A binder for this site on the Fido domain-containing protein from Lentilactobacillus faces a chemically mixed surface. Helices present hydrophobic side chains right beside charged ones, and an adjoining loop adds exposed backbone. The problem is to cover the nonpolar parts without stripping water from polar groups and leaving them unpaired.

The target sequence is: MNYLTKDDLIEINRLVIAAAQEGTVGVADPHGLETIVQQPSQQFFGREAYPNIWLKAAFLLQKITKKPVFFDGNKRTAFMATAFFLDLNNYSLKVSAQDGQDLVMETTLSADTEEQMVKIALFIKENSTLITR

The starting binder is a nanobody (VHH): QVQLVESGGGMVQPGGSLRLSCAASGFTFSLYTMSWVRRAPGKGPEWVSSISYSQRFKLYADSVKGRFTISRDNAKNTLYLQMNSLKPEDTALYYCAKGSGGSGKGKADWGQGTQVTVSS

A model of the two together, with the target as the first chain:
């Protein structure tokens, strides 16, 4: 399993701000960012807290969306980080621009719960395909 | 002083290809996100593509996905855009843009642009 680093998330935030041609680049909550980076690989008594790629991807989407760690671009950063994380692990997230916006909006409006994270993970799994090399 | 010099534009028929280059100087190129932006006649700027300073992350506008490829050579301070399967709608002045590298300003420096014309 290949994970995004703290610097990767900062790069992705810079990228989405540049693409928007507006907004403030930077980390507003460094402790929150560190937590988000550490959690996808976390283990408890040798068992992963997020035991499959879909839950790890859903964690990134949900937590970056719900706990804005950047000054601006948190929603777009959350979506692109999720897509790049999947790509690092040989999956392509195949959603239309509208479906991606709907996913982020549903995540924003939903409670920050593990039940909702499982729903996000199922959606990501249903809309991802293995990249053949 | 920041300088961005675009080149490689020209006239091509639909379905053709062009490769744009942007020579950068006056700043530490390898620390900055870089972008291509285009302006069609009589229209405002349209973002085309961006690439992260490490080259690991790339974004494309939906209108160019699958046809255009952004790249960079940090050793040569050069940004590239490979444009394939060109359409008349791609006709525009193409600019290289320096994104903010963490200053928080969000304002980009642009070059003078290179013209791409796609017509039969």

Residues are numbered sequentially along each chain, not by an antibody scheme. All structures and all changes in binding here come from prediction, and none from experiment. Each variant is built on and compared with the current lead, which at first is the starting nanobody.

The first variant combines L31D in CDR1 with S103K in CDR3. The binder's Leu31 only grazes target Arg14, and its Ser103 has no lasting contact. Together the substitutions are expected to help greatly, and both enter the current lead. Asp31 has no steady partner, while Lys103 lies against target Glu22 and Gly23. Elsewhere, binder Ser100 gains packing with target Ala18, and binder Ser50 eases off target Leu15. A lysine near an acidic residue may be useful, as may the removal of an exposed leucine, but neither substitution can be credited alone.

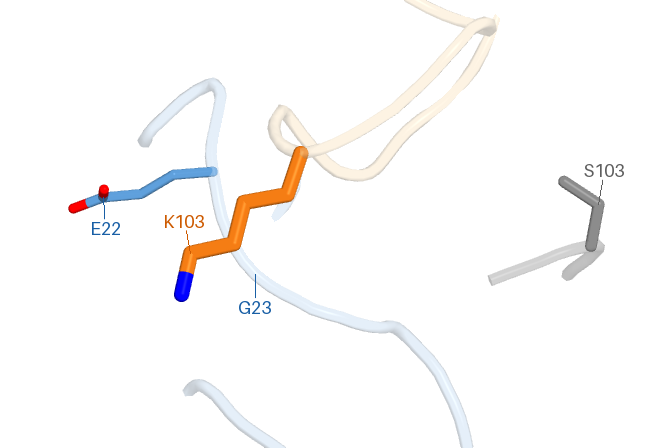
S103K beside target Glu22 and Gly23, with the old binder laid onto the new pose, the old side chain gray, the new one orange and target residues blue. Each close-up shows one of several predicted models, with close polar atoms joined by dashes; the discussion ignores those that don't recur across predictions.

S54A removes a hydroxyl from a CDR2 serine that hydrogen bonds to target Glu11 through both side chain and backbone. This is expected to hurt badly, and the lead stands. Ala54 hardly reaches Glu11, and even the backbone bond is gone. The hydroxyl probably both satisfies the carboxylate and holds this turn in position around it.

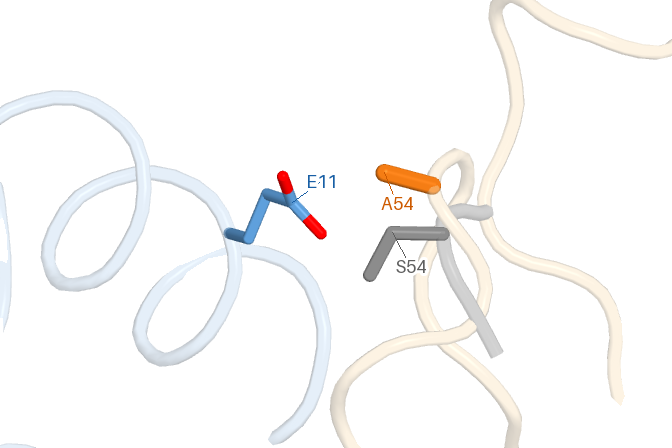
S54A next to target Glu11.

In CDR3, S100D replaces the serine resting on target Ala18. The substitution is expected to help and is carried forward. Asp100 sits against target Val25, and the backbone of binder Asp31 gains a hydrogen bond to target Arg14. A negative charge in the neighborhood of that arginine plausibly helps the loops settle.

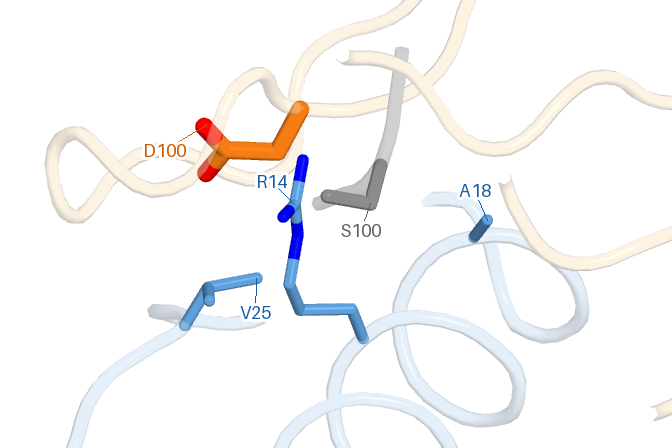
S100D among target Arg14, Ala18 and Val25.

F57L alters a CDR2 residue whose ring nestles among target Leu4, Asp8, Glu11, Ile12 and Phe84. Leucine is expected to hurt severely, so phenylalanine stays. The variant cannot be placed reliably on the target, leaving no new contacts to read. Hydrophobicity alone seems insufficient here, and the broad, flat ring may be needed to fill the space.

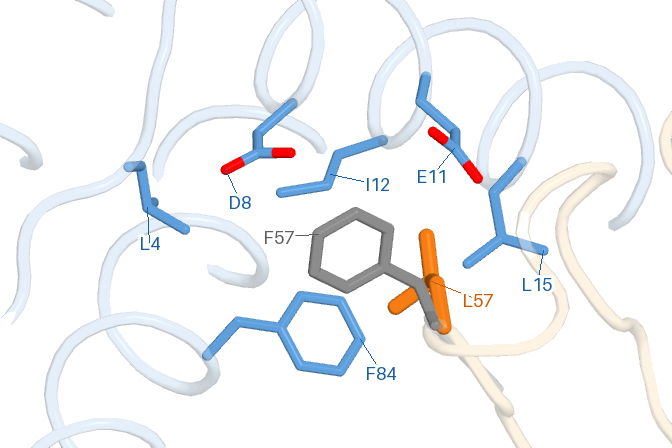
F57L laid onto the earlier pose, with target Leu4, Asp8, Glu11, Ile12, Leu15 and Phe84.

Next come S50A and G104L. Binder Ser50 brushes target Leu15, Ala18 and Ala19, and binder Gly104 just reaches target Thr24 and Val25. Binding is expected to stay about the same, and neither substitution is kept. Ala50 skims target Leu15, Leu104 leans on target Gln21, and binder Gly102 forms a backbone hydrogen bond with target Gly23. These peripheral contacts apparently bring little net benefit.

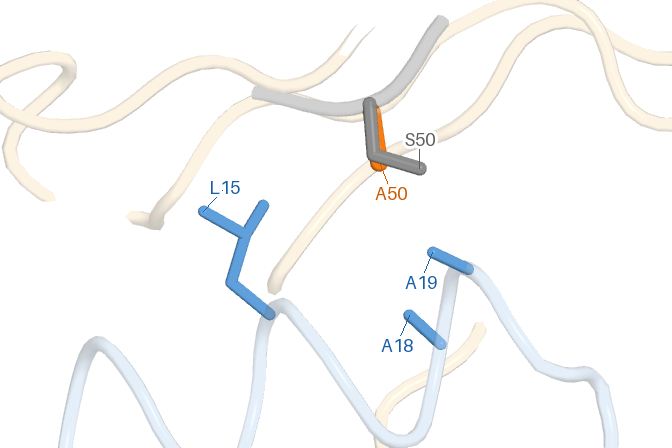
S50A facing target Leu15, Ala18 and Ala19.

Y53K is paired with G106V. The binder's Tyr53 lies across target Glu11 and Arg14, while its Gly106 bonds backbone to backbone with target Gly23. The pair is expected neither to help nor to hurt, which leaves the lead as it is. Lys53 still touches Glu11 but brings a like charge close to Arg14, and Val106 rests on target Glu22. Binder Ser50 regains target Leu15 as binder Thr33 loses target Ala18. Gains and losses may simply cancel.

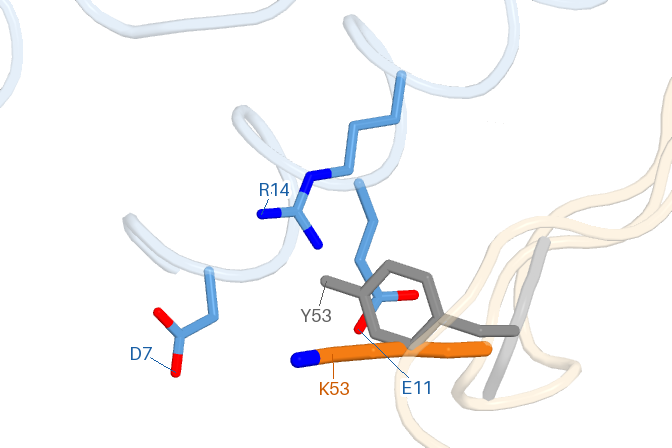
Y53K with target Asp7, Glu11 and Arg14.

L59F and G104Q change a CDR2 leucine seated against target Leu15, Val16 and Met80, along with the glycine at the fringe of target Thr24 and Val25. This variant is expected to hurt a great deal and is dropped. Phe59 retains Leu15 and Met80 but loses Val16, and Gln104 finds no stable partner. A ring that fits the hydrophobic patch less well than a branched chain is the likelier cause, though the two effects are not separated.

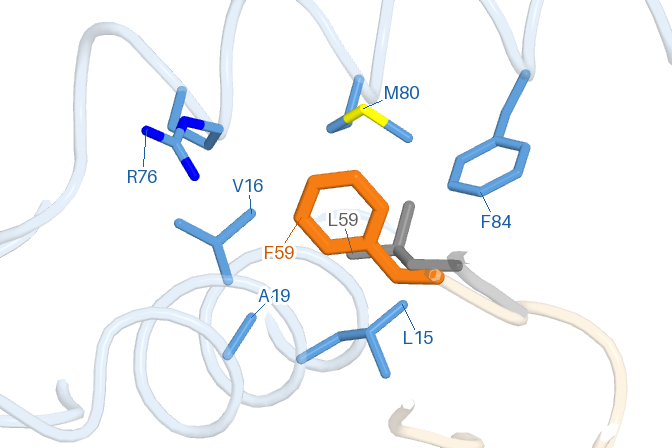
L59F amid target Leu15, Val16, Ala19, Arg76, Met80 and Phe84.

R56E and F57S act on neighbors in CDR2. Arg56 forms a salt bridge with target Asp8, and Phe57 occupies the patch around target Leu4, Ile12 and Phe84. Heavy damage to binding is expected, and the lead is retained. No dependable bound arrangement emerges. The charge reversal could repel Asp8 while serine leaves the patch uncovered. Since replacing Phe57 alone is already so costly, this says little about the worth of the salt bridge.

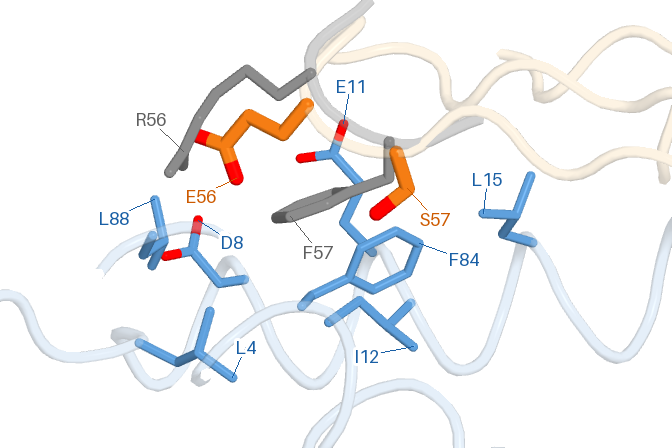
R56E and F57S laid onto the earlier pose, near target residues including Leu4, Asp8, Ile12 and Phe84.

With D31G and G104D, an acidic side chain moves from CDR1 to CDR3. Binder Asp31 holds target Arg14 through its backbone, and binder Gly104 only skirts the target loop. No real change in binding is expected, and the variant is set aside. Gly31 makes the same backbone bond, while Asp104 makes no persistent contact, suggesting that neither position relies much on its side chain.

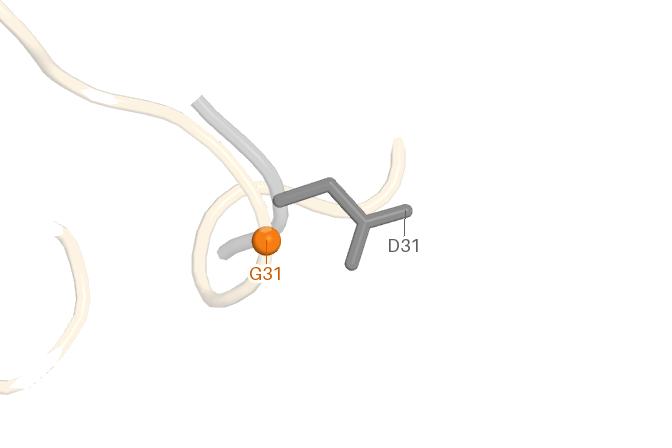
D31G, with no target residue near enough to be drawn.

Q55G removes a side chain that scarcely meets target Glu11, and G106Y adds one where the binder's backbone bonds to target Gly23. The combination is expected to help, and it becomes the current lead. Gly55 remains marginal to the interface. Tyr106 preserves the backbone bond, spreads over target Ile17, Ala18, Gln21 and Glu22, and hydrogen bonds to Gln21. Binder Tyr53 also gains a hydrogen bond to target Glu11. Covering the junction of helix and loop is a plausible source of the gain, although glycine might also relax the CDR2 turn.

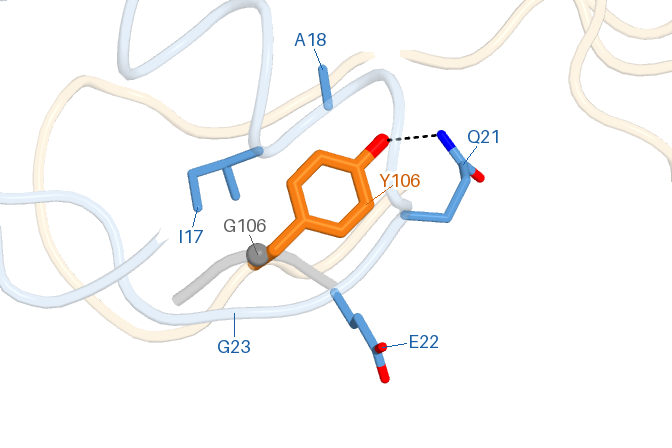
G106Y with target Ile17, Ala18, Gln21, Glu22 and Gly23.

Y53K returns, this time with G101D. Binder Tyr53 now bonds to target Glu11 as well as lying against it and Arg14, while binder Gly101 is just within reach of that arginine. The expected effect is about neutral, so the lead holds. Lys53 keeps the packing on Glu11 without the hydrogen bond and again sits near the positive Arg14, which Asp101 hardly engages. Position 53 appears able to manage without its ring.

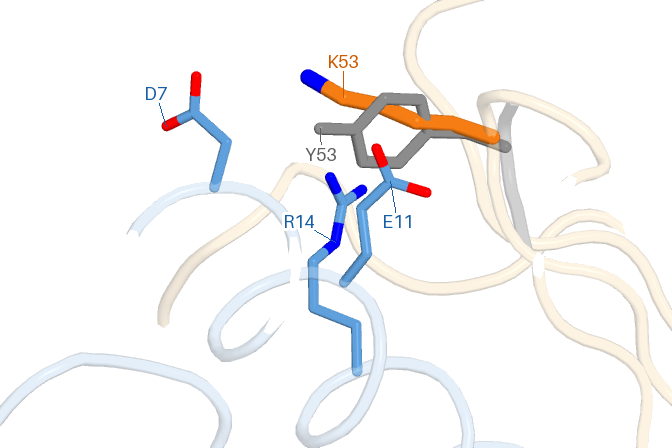
Y53K shown against target Asp7, Glu11 and Arg14.

G102E and K103V alter the middle of CDR3. In the current lead, Gly102 lightly touches target Arg14 and Val25, and Lys103 only grazes Val25. Predicted binding is essentially unchanged, and neither is adopted. Both new residues merely brush Val25. Binder Gly101 takes over from Asp100 in making a backbone bond to target Arg14, and binder Tyr53 loses its bond to target Glu11. The lysine's charge therefore seems dispensable in this setting.

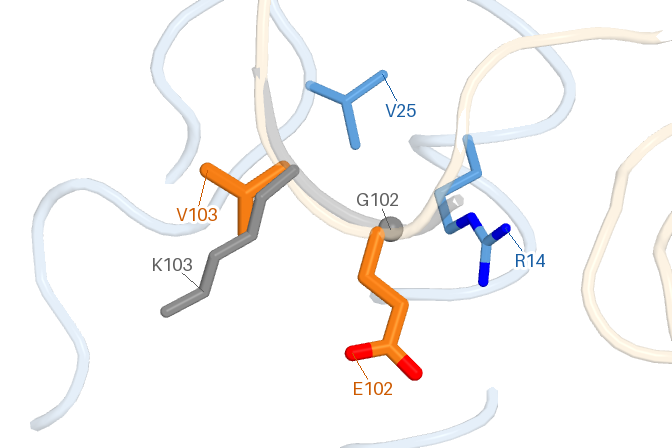
G102E and K103V near target Arg14 and Val25.

Another variant joins L59H to D100F. Binder Leu59 covers target Leu15, Val16 and Met80. Binder Asp100 rests on target Val25 and, in this lead, holds target Arg14 by a salt bridge and a backbone hydrogen bond. The substitutions are expected to hurt sharply and are discarded. His59 keeps only Met80, and Phe100 has just a glancing contact with Val25. CDR1 loosens too, with Asp31 releasing target Arg14 and Thr33 leaving target Leu15 and Ala18. Either a polar ring on the hydrophobic patch or the lost charge pair could be responsible, and both may contribute.

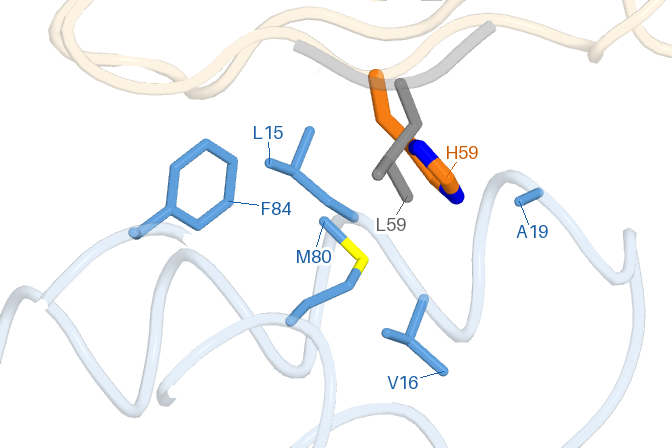
L59H among target Leu15, Val16, Ala19, Met80 and Phe84.

Y106W enlarges the binder ring that spans target Ile17, Ala18, Gln21 and Glu22 and bonds to Gln21. Tryptophan is expected to hurt, so tyrosine remains. Trp106 keeps those packing partners and the backbone bond to target Gly23, but not the hydrogen bond to Gln21. Binder Tyr53 also loses its bond to target Glu11, and binder Asp100 its packing on target Val25. The bulkier ring may shift the nanobody enough to disturb other contacts.

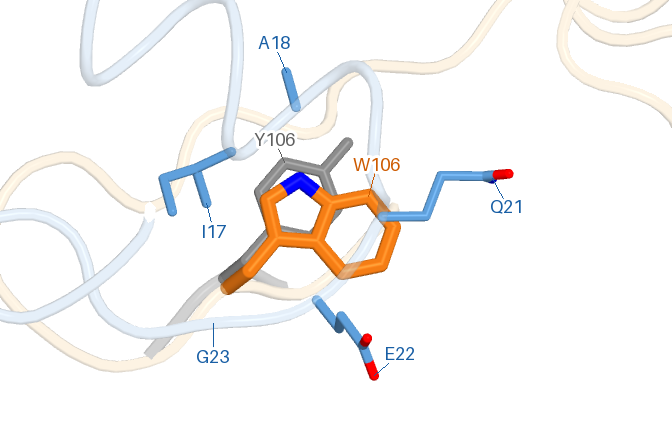
Y106W beside target Ile17, Ala18, Gln21, Glu22 and Gly23.

Y106E replaces the same tyrosine, while T33S trims a CDR1 threonine that touches target Leu15 and Ala18. Expected binding is about level with the current lead, which stays in place. Glu106 keeps the tyrosine's packing partners and backbone bond but lacks the bond to target Gln21, and Ser33 holds only Leu15. Binder Ser50, Ser52 and Leu59 pick up target Ala19, Leu15 and Phe84, respectively. Meanwhile binder Tyr53 loses its bond to target Glu11, and binder Asp100 its backbone bond to target Arg14. Unless the new packing is compensating, neither a ring nor the Gln21 bond is essential, which points toward size as tryptophan's difficulty.

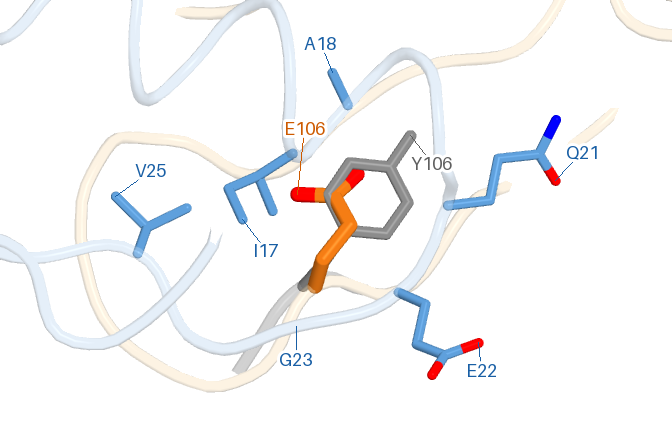
Y106E with target Ile17, Ala18, Gln21, Glu22, Gly23 and Val25.

Y53F and S54K take away binder hydroxyls that both hydrogen bond to target Glu11. The pair is expected to hurt and goes no further. Phe53 still lies on target Glu11 and Arg14, without the bond, and Lys54 makes little contact with Glu11 despite its opposite charge. Read alongside S54A, this suggests that the glutamate favors a short, well-placed donor at position 54.

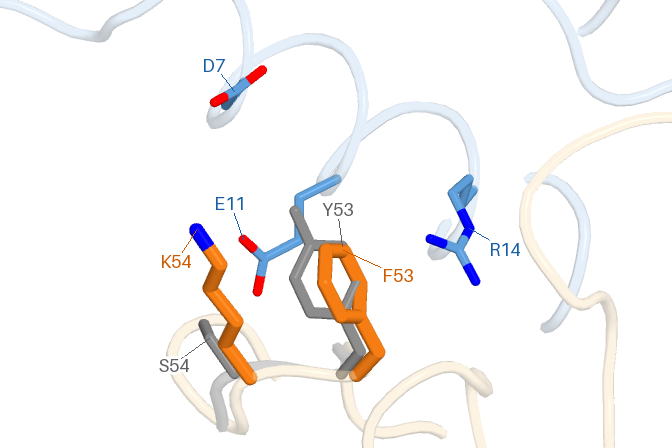
Y53F and S54K near target Asp7, Glu11 and Arg14.

S52H comes with G101Q. Binder Ser52 sits against target Glu11 and hydrogen bonds to it, whereas binder Gly101 scarcely meets target Arg14. These are expected to hurt greatly, and the lead is unchanged. The modelled placement is too uncertain for contacts to be assigned. Histidine probably crowds the space beside Glu11, and the earlier tolerance of aspartate at position 101 makes glutamine the less likely cause.

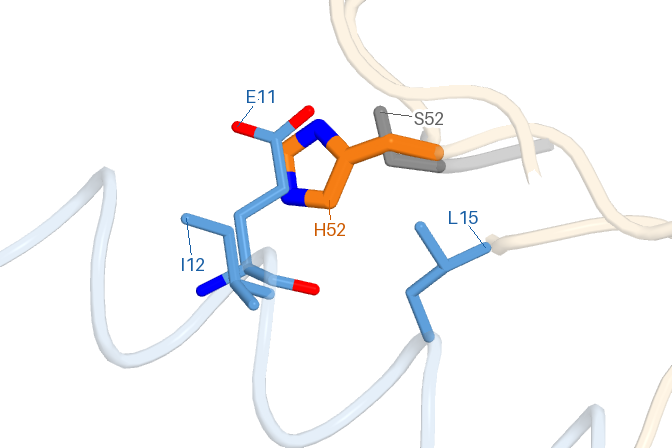
S52H laid onto the earlier pose, with target Glu11, Ile12 and Leu15.

D31Q puts a neutral amide on the binder residue whose backbone bonds to target Arg14. It is expected to make little difference and is not taken up. Gln31 keeps the bond, as glycine does, consistent with a contact that needs no particular side chain.

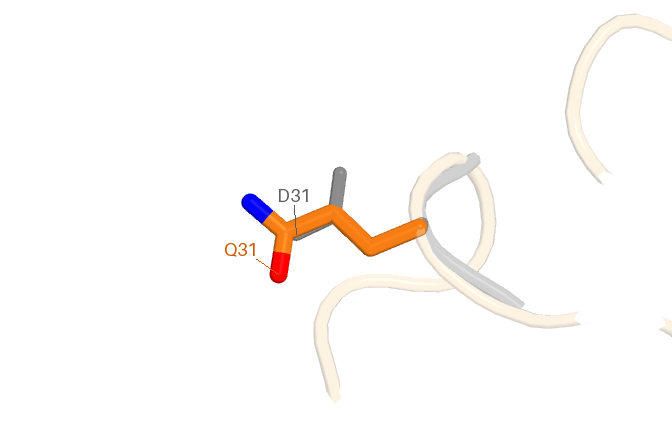
D31Q, with no target residue within drawing distance.

The best design overall carries L31D, Q55G, S100D, S103K and G106Y. It is predicted to bind far better than the start, and its interface is modelled with confidence.

Its sequence is: QVQLVESGGGMVQPGGSLRLSCAASGFTFSDYTMSWVRRAPGKGPEWVSSISYSGRFKLYADSVKGRFTISRDNAKNTLYLQMNSLKPEDTALYYCAKGDGGKGKYKADWGQGTQVTVSS

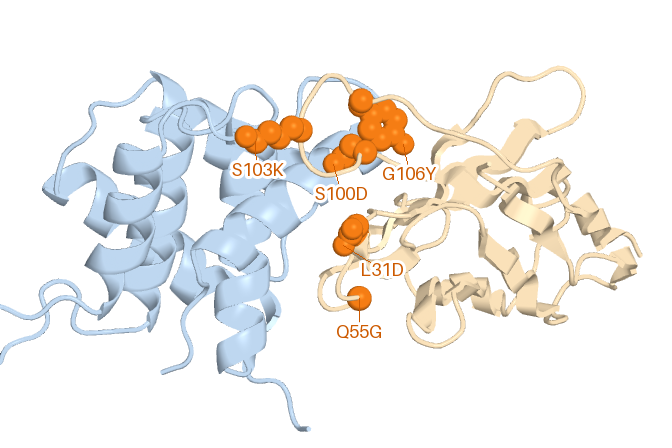
The whole final complex, with the target pale blue, the binder pale orange and side chains that differ from the start as orange spheres.

Taken together, the predictions favor a binder anchored by CDR2. Position 57 suits a phenylalanine against target Leu4, Ile12 and Phe84, and position 59 a leucine against target Leu15, Val16 and Met80. Small hydroxyl side chains at binder positions 52 and 54 satisfy target Glu11. Binder Arg56 pairs with target Asp8, though its separate value is untested. In CDR3, the predictions favor aspartate at 100, near target Arg14 and Val25, and a side chain at 106 that covers the end of the target helix while its backbone bonds to target Gly23. Tyrosine serves there, as does glutamate in the company of T33S.

Binder positions 31, 50, 53 and 101 to 104 appear more permissive, with variants there often leaving predicted binding unchanged. The things to avoid are a smaller residue at 57, loss of the hydroxyl at 54 and tryptophan at 106. On the less direct evidence of paired substitutions, bulk at 52 and rings at 59 or 100 are also expected to hurt.